# Editing a minibinder against DNA polymerase III subunit epsilon

The target is DNA polymerase III subunit epsilon from Gammaproteobacteria.

Target sequence: MRQVILDTETTGLDPSDGHRVIEIGCTEMVNRRLTDRTFHVYVNPEREVGSDAIKVHGITNEFLKDKANFAGIVDEFIEFISGAELIAHNASFDLNFLEAELQRIPGAPSIFKVIHGGVAIDTLAIAREKRPGRRNSLDALCRDYQIDASERTFHGALLDAELLTQVYLAMTREQSRMFAGTNNQQQGSRFEPVKKLPGLDRQPVHSEPSSSELRNHHEFLTKIREASDYLLWDKTEQ

Starting binder sequence: SLSELYKILYKFFKIVFEDYPELKELYADEGEDVSSFVYTMLKDGDDELFEFVKENLEYFEKNNPKKYEKIFE

This is the structural model for those sequences.
């Protein structure tokens, strides 16, 4: 099975607010091994990138003004991901942006019709299941799985896809059992080198954001709003 | 909307990191401003930070209502 690990950079958080994709980075795996194929493009968003977003990814308006727009790269992008199992972190973020871009192009397919199985694997969902109560950002996962992210000055889409590839392999690796006295290493930290695990037979997690993940996100937003709306009533009754 | 959530989170972390600089060192990268921190939190779906916000909003509601009100202004 061909797998494509994807990350995007964008002008902002929500495509329904008019935000656009500015960078796409993809790596390819076959049988849990990276190939030499990557996809990496910068995209003219046809709008201004705000200073807050530039602080995250380092991609300036001046740099983007001479890049092709999304329509100019879409055929190569679709060809690269077509029929592959797509993997992304907090996958609904990237899929919502990519689907919004595709919808602007007459005749372009939905991303859900292009990728294998019509769903993406969400590494955030995998991490939540394996590591409840832990921070599951890309940076936190890299630290906990001892993946070197020292070259990461800004959040670049290809670098982040490469880091996410290593995180995915580490999270989906079958972990060796520890036996007292059979491992001549007495240091607890040596029981954690995830990179030593063979990792060929973990179960894939197919994830479009599940109905429960979508409800949890909406429930969180509702709790923030409810705290705002009930602020005076609850405080005065104490 | 994510825009409304961003604004609430920005005000929350601006206040908390100003009052508790040690928490900024714990959660954020050196030199990272609050806007970049909140953007990344939302992009990556950082659940523990969302729980941190929820617990401290409940704490402020009970114990520091002026700070609570500033967050929702």
């Amino acid at each position: 099975m061909r797998q494509v690990i994807l990350d995007t950079e964008t002008t902002g958080l929500d495509p329904s607010d008019g935000h656009r994709v500015i960078e796409i980075g993809c790596t390819e795996m076959v049988n849990r091994r990276l190939t030499d194929r990557t996809f990496h493009v910068y995209v003219n968003p046809e709008r201004e990138v705000g200073s807050d977003a530039i602080k995250v990814h380092g991609i300036t308006n001046e740099f983007l003004k001479d890049k092709a727009n999304f329509a100019g790269i879409v055929d190569e992008f679709i060809e690269f991901i077509s029929g592959a199992e797509l993997i992304a972190h907090n996958a609904s973020f990237d899929l919502n942006f990519l689907e919004a871009e595709l919808q602007r192009i007459p005749g372009a397919p939905s991303i859900f019709k292009v990728i294998h199985g019509g769903v993406a694997i969400d590494t955030l969902a995998i991490a939540r299941e394996k590591r409840p109560g832990r921070r599951n950002s890309l940076d936190a996962l890299c630290r906990d799985y001892q993946i070197d992210a020292s070259e990461r000055t800004f959040h670049g889409a290809l670098l982040d896809a490469e880091l996410l590839t290593q995180v995915y392999l580490a999270m989906t690796r079958e972990q060796s059992r520890m036996f007292a006295g059979t491992n001549n290493q007495q240091q607890g930290s040596r029981f954690e080198p995830v990179k030593k695990l063979p990792g060929l037979d973990r179960q894939p997690v197919h994830s479009e954001p599940s109905s429960s993940e979508l409800r949890n996100h909406h429930e969180f937003l509702t709790k923030i709003r409810e705290a705002s709306d009930y602020l005076l009533w609850d405080k005065t009754e104490q | 909307s994510l825009s409304e959530l961003y604004k609430i989170l920005y005000k929350f972390f601006k206040i908390v990191f100003e009052d508790y600089p040690e928490l900024k060192e714990l959660y954020a990268d050196e030199g990272e401003d609050v806007s970049s921190f909140v953007y990344t939190m939302l992009k990556d779906g950082d659940d523990e930070l969302f729980e941190f916000v929820k617990e401290n909003l409940e704490y402020f509601e009970k114990n520091n209502p002026k700070k609570y009100e500033k967050i929702f202004e």

All structures and binding changes are computational predictions, and none is confirmed by measurement.

## Round 1: D44E

D44E lengthens the binder's Asp44, which sits in helix 3, rests against target Ser137 and hydrogen-bonds to the Leu138 backbone. Its predicted effect is to leave binding essentially as it was, so the starting design remains the running best. Glu44 keeps the hydrogen bond and gains a salt bridge to target Arg152, which nearby Asp160 may offset through repulsion.

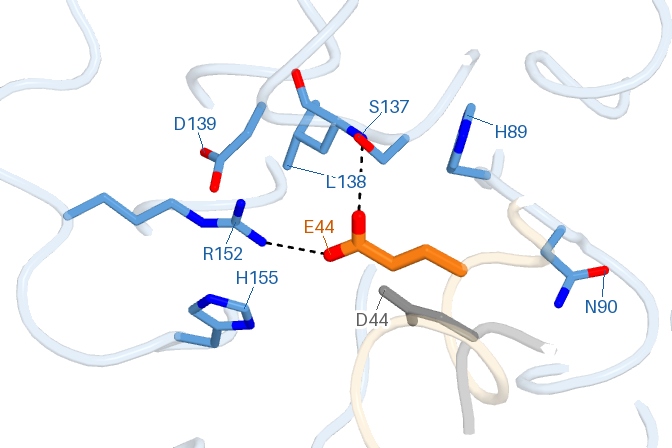
D44E near target Ser137, Leu138 and Arg152, with the old side chain gray, the new one orange and target residues blue. Dashes in these pictures mark polar contacts in a single prediction; the text goes by what most predictions agree on, which may be fewer bonds.

## Round 2: E4K

E4K reverses the charge of binder Glu4, a helix 1 residue with no stable target contact. Predicted affinity is about the same, and the edit is dropped. The pose shifts, but Lys4 also finds no lasting partner, which probably explains the tolerance.

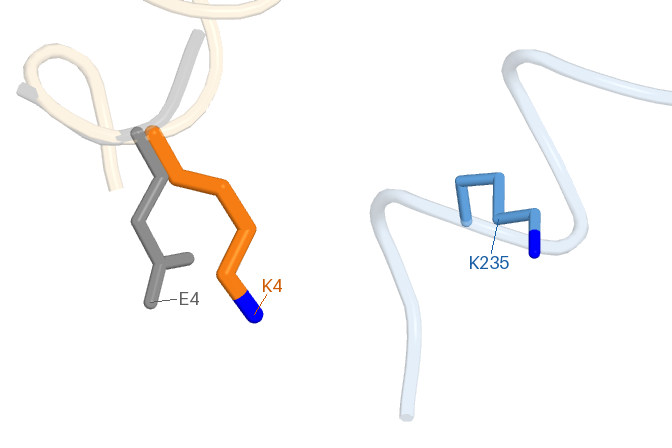
E4K near target Lys235, with the old binder overlaid on the new pose.

## Round 3: K43Y/K62R

Binder Lys43, in helix 3, forms salt bridges with target Asp7 and Glu9, hydrogen-bonds to Thr8 and Asn90, and lies against Phe93. It becomes tyrosine, while the binder's unengaged Lys62, in helix 4, becomes arginine. The prediction is a large impairment, and both edits are discarded. The variant cannot be placed reliably on the target. Losing the positive charge beside two acids is a plausible cause, although neither edit is isolated.

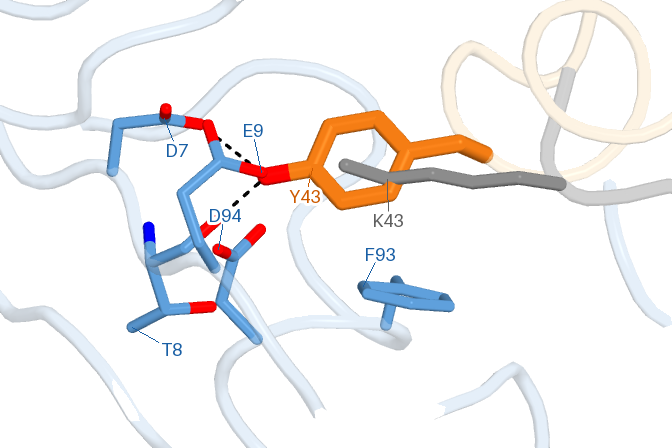
K43Y among target Asp7, Thr8, Glu9 and Phe93.

## Round 4: Y27W/Y39L

Binder Tyr27, in helix 2, only grazes target Arg135. Binder Tyr39, in helix 3, hydrogen-bonds to target Thr10 and contacts Gly12, Leu13 and Val56. Introducing Y27W/Y39L lowers predicted affinity, and the running best stands. The new contacts are uncertain. Leucine may cover this patch less well than an aromatic ring, but the bulkier Trp27 could also be responsible.

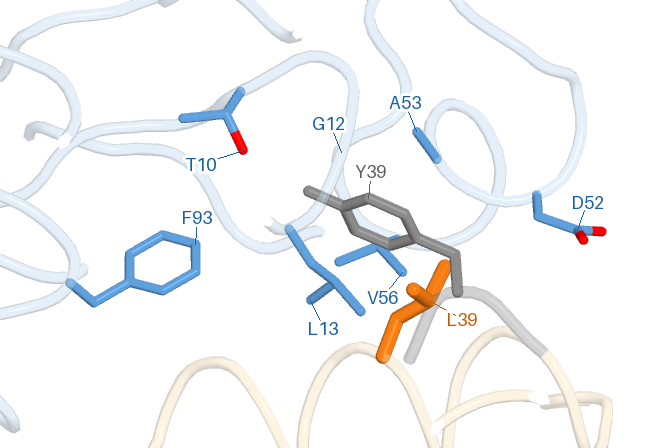
Y39L beside target Thr10, Gly12, Leu13 and Val56.

## Round 5: Y6L/D46F/F50I

In the binder, Tyr6 of helix 1 touches target Leu13 and hydrogen-bonds to Asp52, loop residue Asp46 pairs with target Arg135, and Phe50 of helix 4 has no consistent partner. Placed in the running best, Y6L/D46F/F50I shifts predicted binding sharply for the worse and is rejected. No dependable pose emerges. The loss of two polar interactions may contribute, but the three edits cannot be separated.

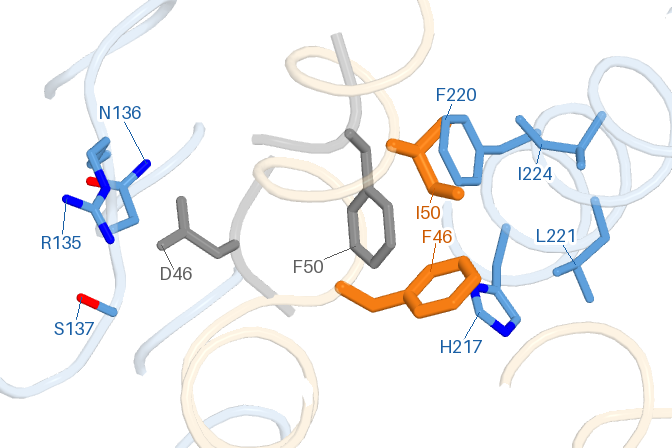
D46F and F50I overlaid on the earlier pose, near target Arg135, Phe220 and Ile224.

## Round 6: G45T

G45T adds a branched side chain to binder Gly45, a loop residue that brushes target Asn90, Leu124 and Arg128. The edit is predicted to be strongly unfavorable and is not kept. The binding geometry becomes uncertain. Threonine may crowd the target, or the loop may need a backbone conformation that glycine adopts more easily.

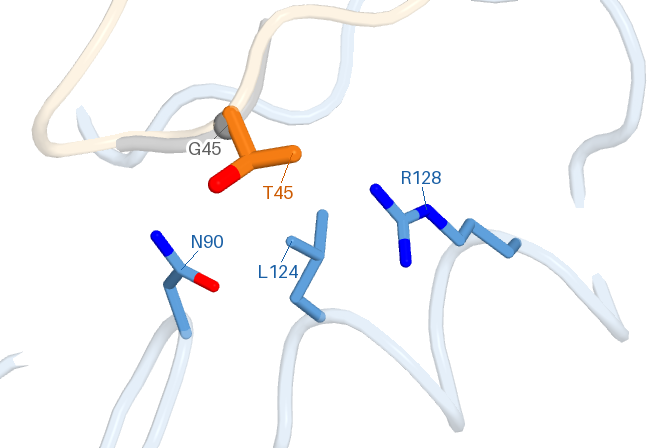
G45T overlaid on the earlier pose, beside target Asn90, Leu124 and Arg128.

## Round 7: K43A/D44Q/K54R

These edits truncate binder Lys43, the partner of target Asp7 and Glu9, neutralize binder Asp44 beside target Ser137 and Leu138, and replace the unengaged Lys54 in binder helix 4. Their predicted effect is to reduce binding, so none is carried forward. The complex cannot be modelled with confidence. Alanine cannot form the Lys43 salt bridges, a likely cost, though the other edits may contribute.

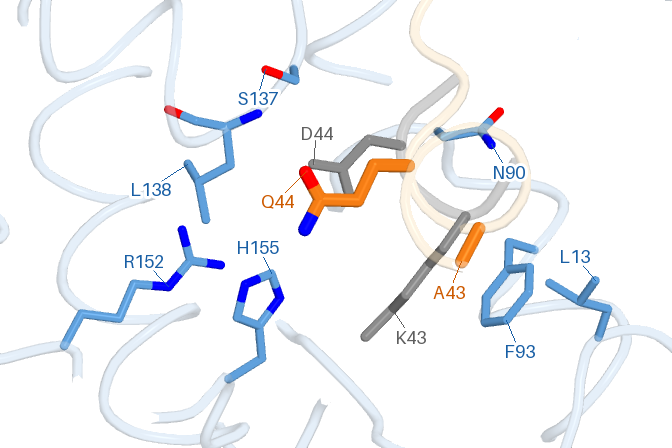
K43A and D44Q overlaid on the earlier pose, near target Asn90, Phe93, Ser137 and Leu138.

## Round 8: L49I

L49I reshapes binder Leu49, which leans on target Arg135 from helix 4. Computed affinity is essentially unchanged, and leucine stays. In a shifted pose, Ile49 only skims Arg135, binder Tyr59 reaches target Leu200, and binder Leu2 leaves target Asp14. These changes may cancel.

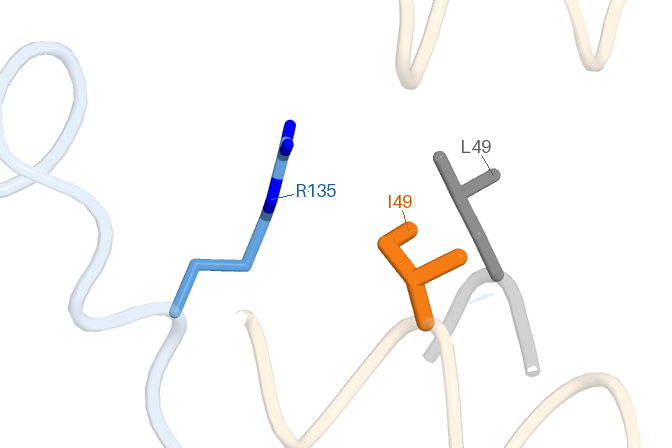
L49I beside target Arg135.

## Round 9: D33N/K43E/K54A

D33N neutralizes a binder loop residue paired with target Lys55, K43E reverses the charge facing target Asp7 and Glu9, and K54A trims a side chain with no regular contact. The modelled result is an impairment, and the set is discarded.

Asn33 loses the salt bridge. Glu43 still contacts target Asn90 and Phe93 and gains a hydrogen bond to His155, but it places an acid beside two acids. The binder shifts and picks up contacts with target Val194, Pro198 and Ile224. Poorer charge pairing probably outweighs these gains, though no single edit can be blamed.

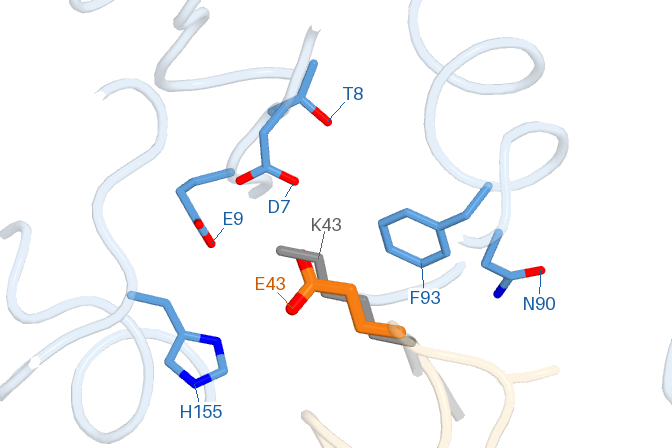
K43E among target Asp7, Glu9, Asn90, Phe93 and His155.

## Round 10: L26V

L26V shortens binder Leu26, in helix 2, which makes only glancing contact with target Arg135. Introducing it keeps predicted affinity about level, and it is not adopted. The pose moves, but Val26 is equally peripheral, suggesting that neither side chain contributes much.

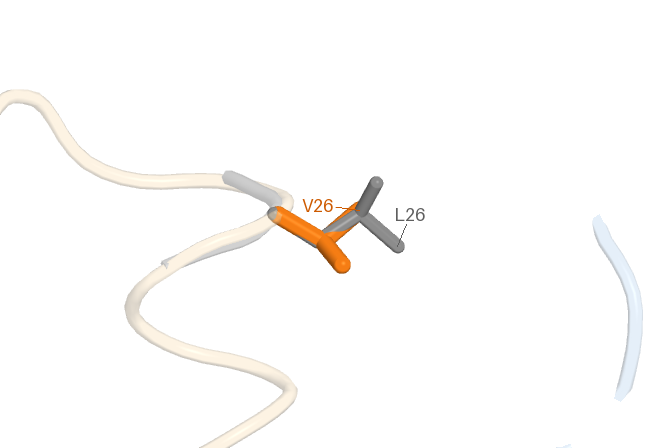
L26V, with the old binder overlaid on the new pose and no target residue close enough to draw.

## Round 11: D33E

D33E extends the binder's loop residue Asp33, which lies against target Lys55 and forms a salt bridge with it. Placed in the running best, it leaves computed binding about where it was, so Asp33 remains. Glu33 touches Lys55 in a shifted pose without the salt bridge, suggesting that this pairing is dispensable.

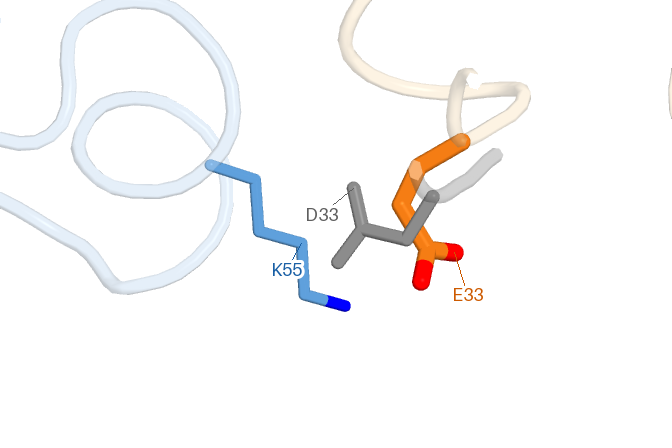
D33E beside target Lys55.

## Round 12: L57F

L57F enlarges binder Leu57, a helix 4 residue without a steady partner. It has no clear predicted effect and is set aside. Phe57 meets target His217 and Phe220, and other binder residues gain contacts with target Leu200, Asn216 and Phe220, while one with Asp14 is lost. The contacts do not explain why the added packing brings no benefit.

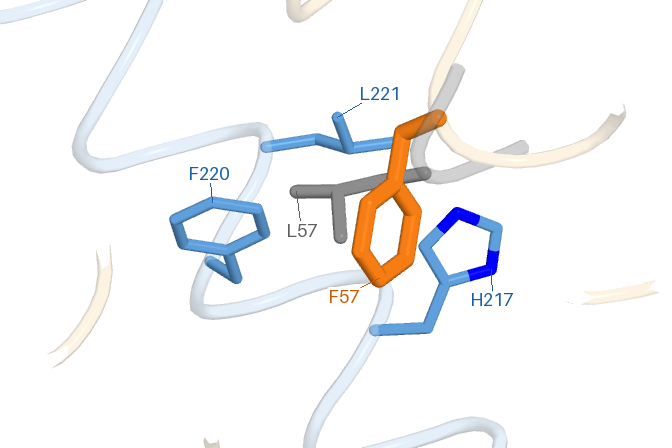
L57F near target His217, Phe220 and Leu221, with the old binder overlaid on the new pose.

## Round 13: Y68W

Y68W enlarges binder Tyr68, in helix 5, which has no persistent target contact. The prediction is a probable wash, and the running best is retained. Trp68 remains unengaged despite a shift in pose, so its extra surface likely goes unused.

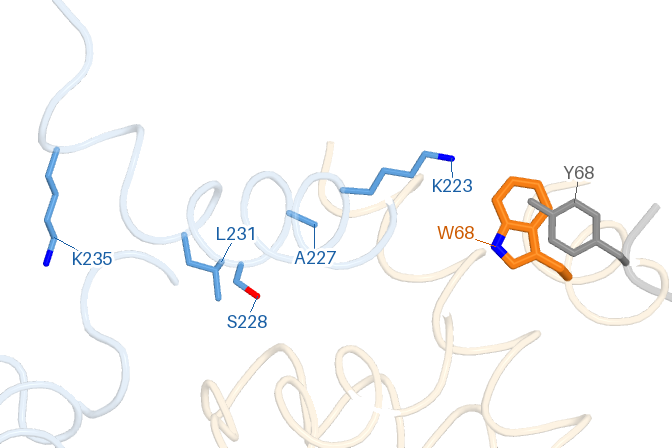
Y68W with target Lys223, Ala227 and Leu231.

## Round 14: G45S/F50E/E61D

The binder's loop residue Gly45 lightly touches target Asn90, Leu124 and Arg128, while its helix 4 residues Phe50 and Glu61 make no stable contact. Introducing G45S/F50E/E61D greatly lowers predicted affinity, and the starting design remains the running best. No trustworthy pose results. As with G45T, a side chain at position 45 may be poorly tolerated, but replacing hydrophobic Phe50 with an acid could also disturb the binder.

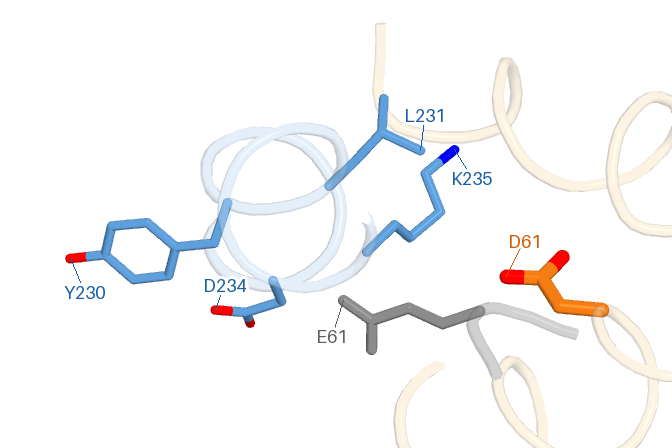
E61D overlaid on the earlier pose, near target Tyr230, Leu231, Asp234 and Lys235.

## Round 15: Y39F

Y39F removes the hydroxyl from binder Tyr39, which hydrogen-bonds to target Thr10 and covers Gly12, Leu13 and Val56. Placed in the running best, it shifts predicted binding favorably and is carried forward. The pose adjusts, and Phe39 keeps the packing without the hydrogen bond. This largely nonpolar patch appears to favor the ring itself, and the hydroxyl's bond may not have repaid the cost of removing it from water.

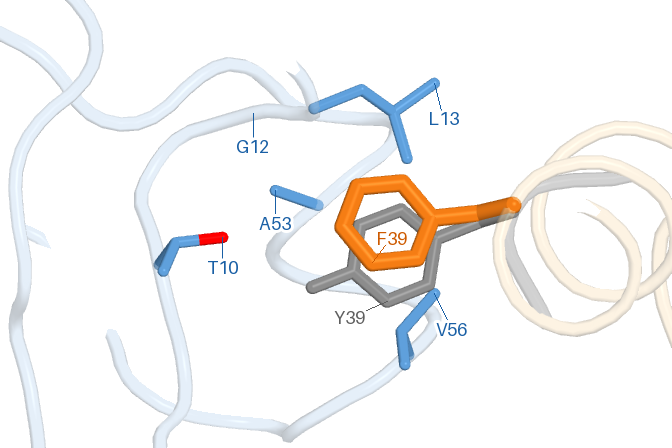
Y39F near target Thr10, Gly12, Leu13 and Val56, with the old binder overlaid on the new pose.

## Round 16: D29E/D47S

The binder's loop residue Asp29 sits near the like-charged target Asp139, and its helix 4 residue Asp47 forms a salt bridge with target Arg128. D29E/D47S is predicted to be favorable and joins Y39F in the running best.

Glu29 remains beside target Asp139, now touching it, and also forms a salt bridge with Arg143. Ser47 holds target Arg128 through a hydrogen bond. As the pose shifts, binder Ser3 gains a hydrogen bond to target Asp17, while contacts with target Asp14 and Gly133 lapse. Glutamate's longer reach may help, but either edit could account for the gain.

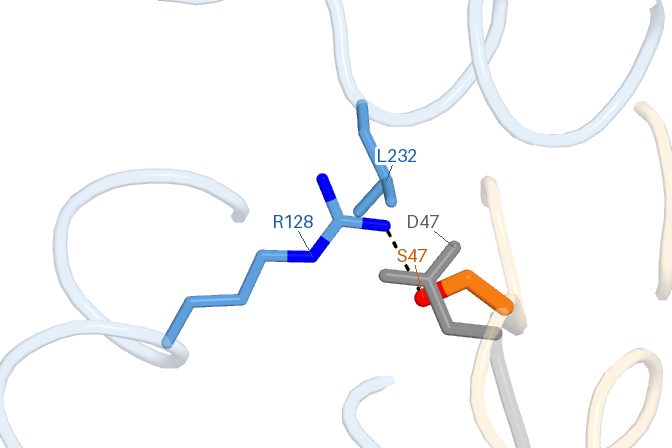
D47S near target Arg128 and Leu232, with the old binder overlaid on the new pose.

## Round 17: L2N/T40I/E48V

In the binder, Leu2 of helix 1 touches target Leu13, Thr40 of helix 3 touches target His155, and Glu48 of helix 4 lies along target Arg134 and Arg135. The predicted effect of L2N/T40I/E48V is to boost binding, and all three edits are kept.

In the adjusted pose, Asn2 retains its packing, hydrogen-bonds to the target Leu13 backbone and bonds to Asp14 through its own backbone. Ile40 adds target Val56 to its contacts, and Val48 adds target Phe191 and Val194. Both the hydrogen bonds and the wider nonpolar contact may contribute, in unknown shares.

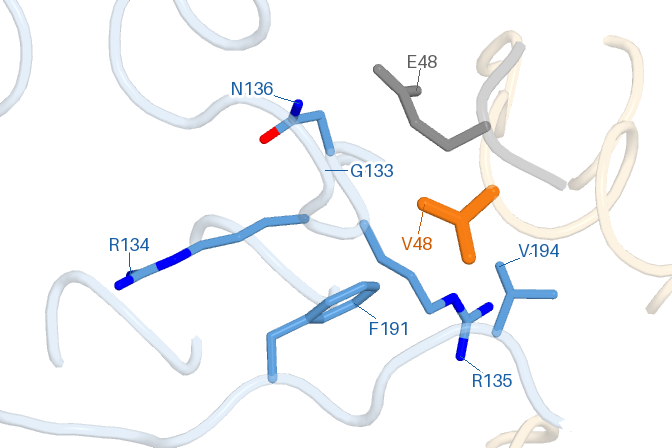
E48V among target Arg134, Arg135, Phe191 and Val194.

## Round 18: F39W

F39W enlarges binder Phe39, which now rests on target Gly12, Leu13, Ala53 and Val56. Predicted affinity improves, and the edit enters the running best. Trp39 keeps these contacts and extends to target Asp52. The accompanying shift separates binder Ser35, Ile40 and Phe52 from target Asp52, Val56 and Val194, respectively. The broader indole ring probably covers the patch well enough to outweigh those losses.

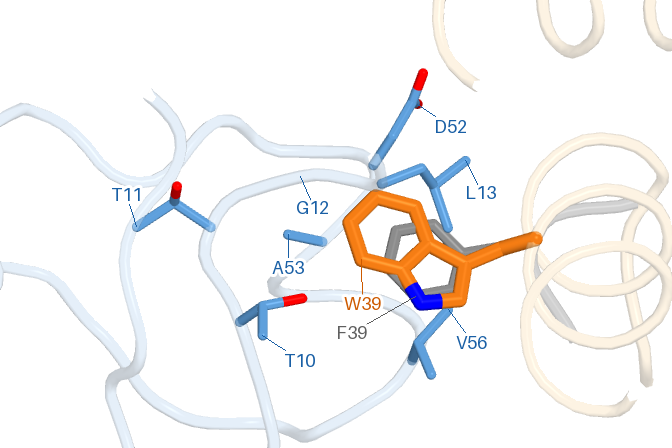
F39W against target Gly12, Leu13, Asp52, Ala53 and Val56.

## The resulting design

The overall best design carries L2N/D29E/Y39W/T40I/D47S/E48V. It is predicted to bind far better than the starting design, and its interface is modelled with confidence.

Final binder sequence: SNSELYKILYKFFKIVFEDYPELKELYAEEGEDVSSFVWIMLKDGDSVLFEFVKENLEYFEKNNPKKYEKIFE

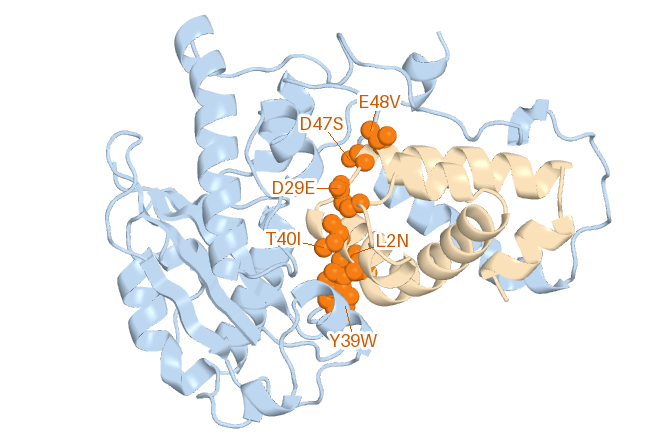
The final complex, with the target pale blue, the binder pale orange and side chains that differ from the start shown as orange spheres.

## What this target wants from a binder

The predictions favor an interface centered on binder helix 3 and the following loop. Position 39 prefers a large aromatic ring over target Gly12, Leu13, Ala53 and Val56, with tryptophan ahead of phenylalanine and phenylalanine ahead of tyrosine. Position 45 favors glycine. Position 43 appears to need a positive side chain facing target Asp7 and Glu9, although lysine is only ever replaced alongside other edits. Position 44 accepts either acidic residue against the target Leu138 backbone.

Around this core, the predictions favor two sets of binder residues, each supported only as a group. One is Glu29 reaching target Arg143, with a small polar Ser47 at target Arg128. The other is a hydrogen-bonding Asn2 at target Leu13, with nonpolar Ile40 at target His155 and Val48 at target Arg134 and Arg135.

The predictions argue against adding a side chain at binder position 45 or removing the positive charge at 43 and, less certainly, against leucine at 39 or nonpolar replacements for Tyr6 and Asp46. The single edits at binder positions 4, 26, 33, 49, 57 and 68 bring no clear predicted gain, even where they add contacts.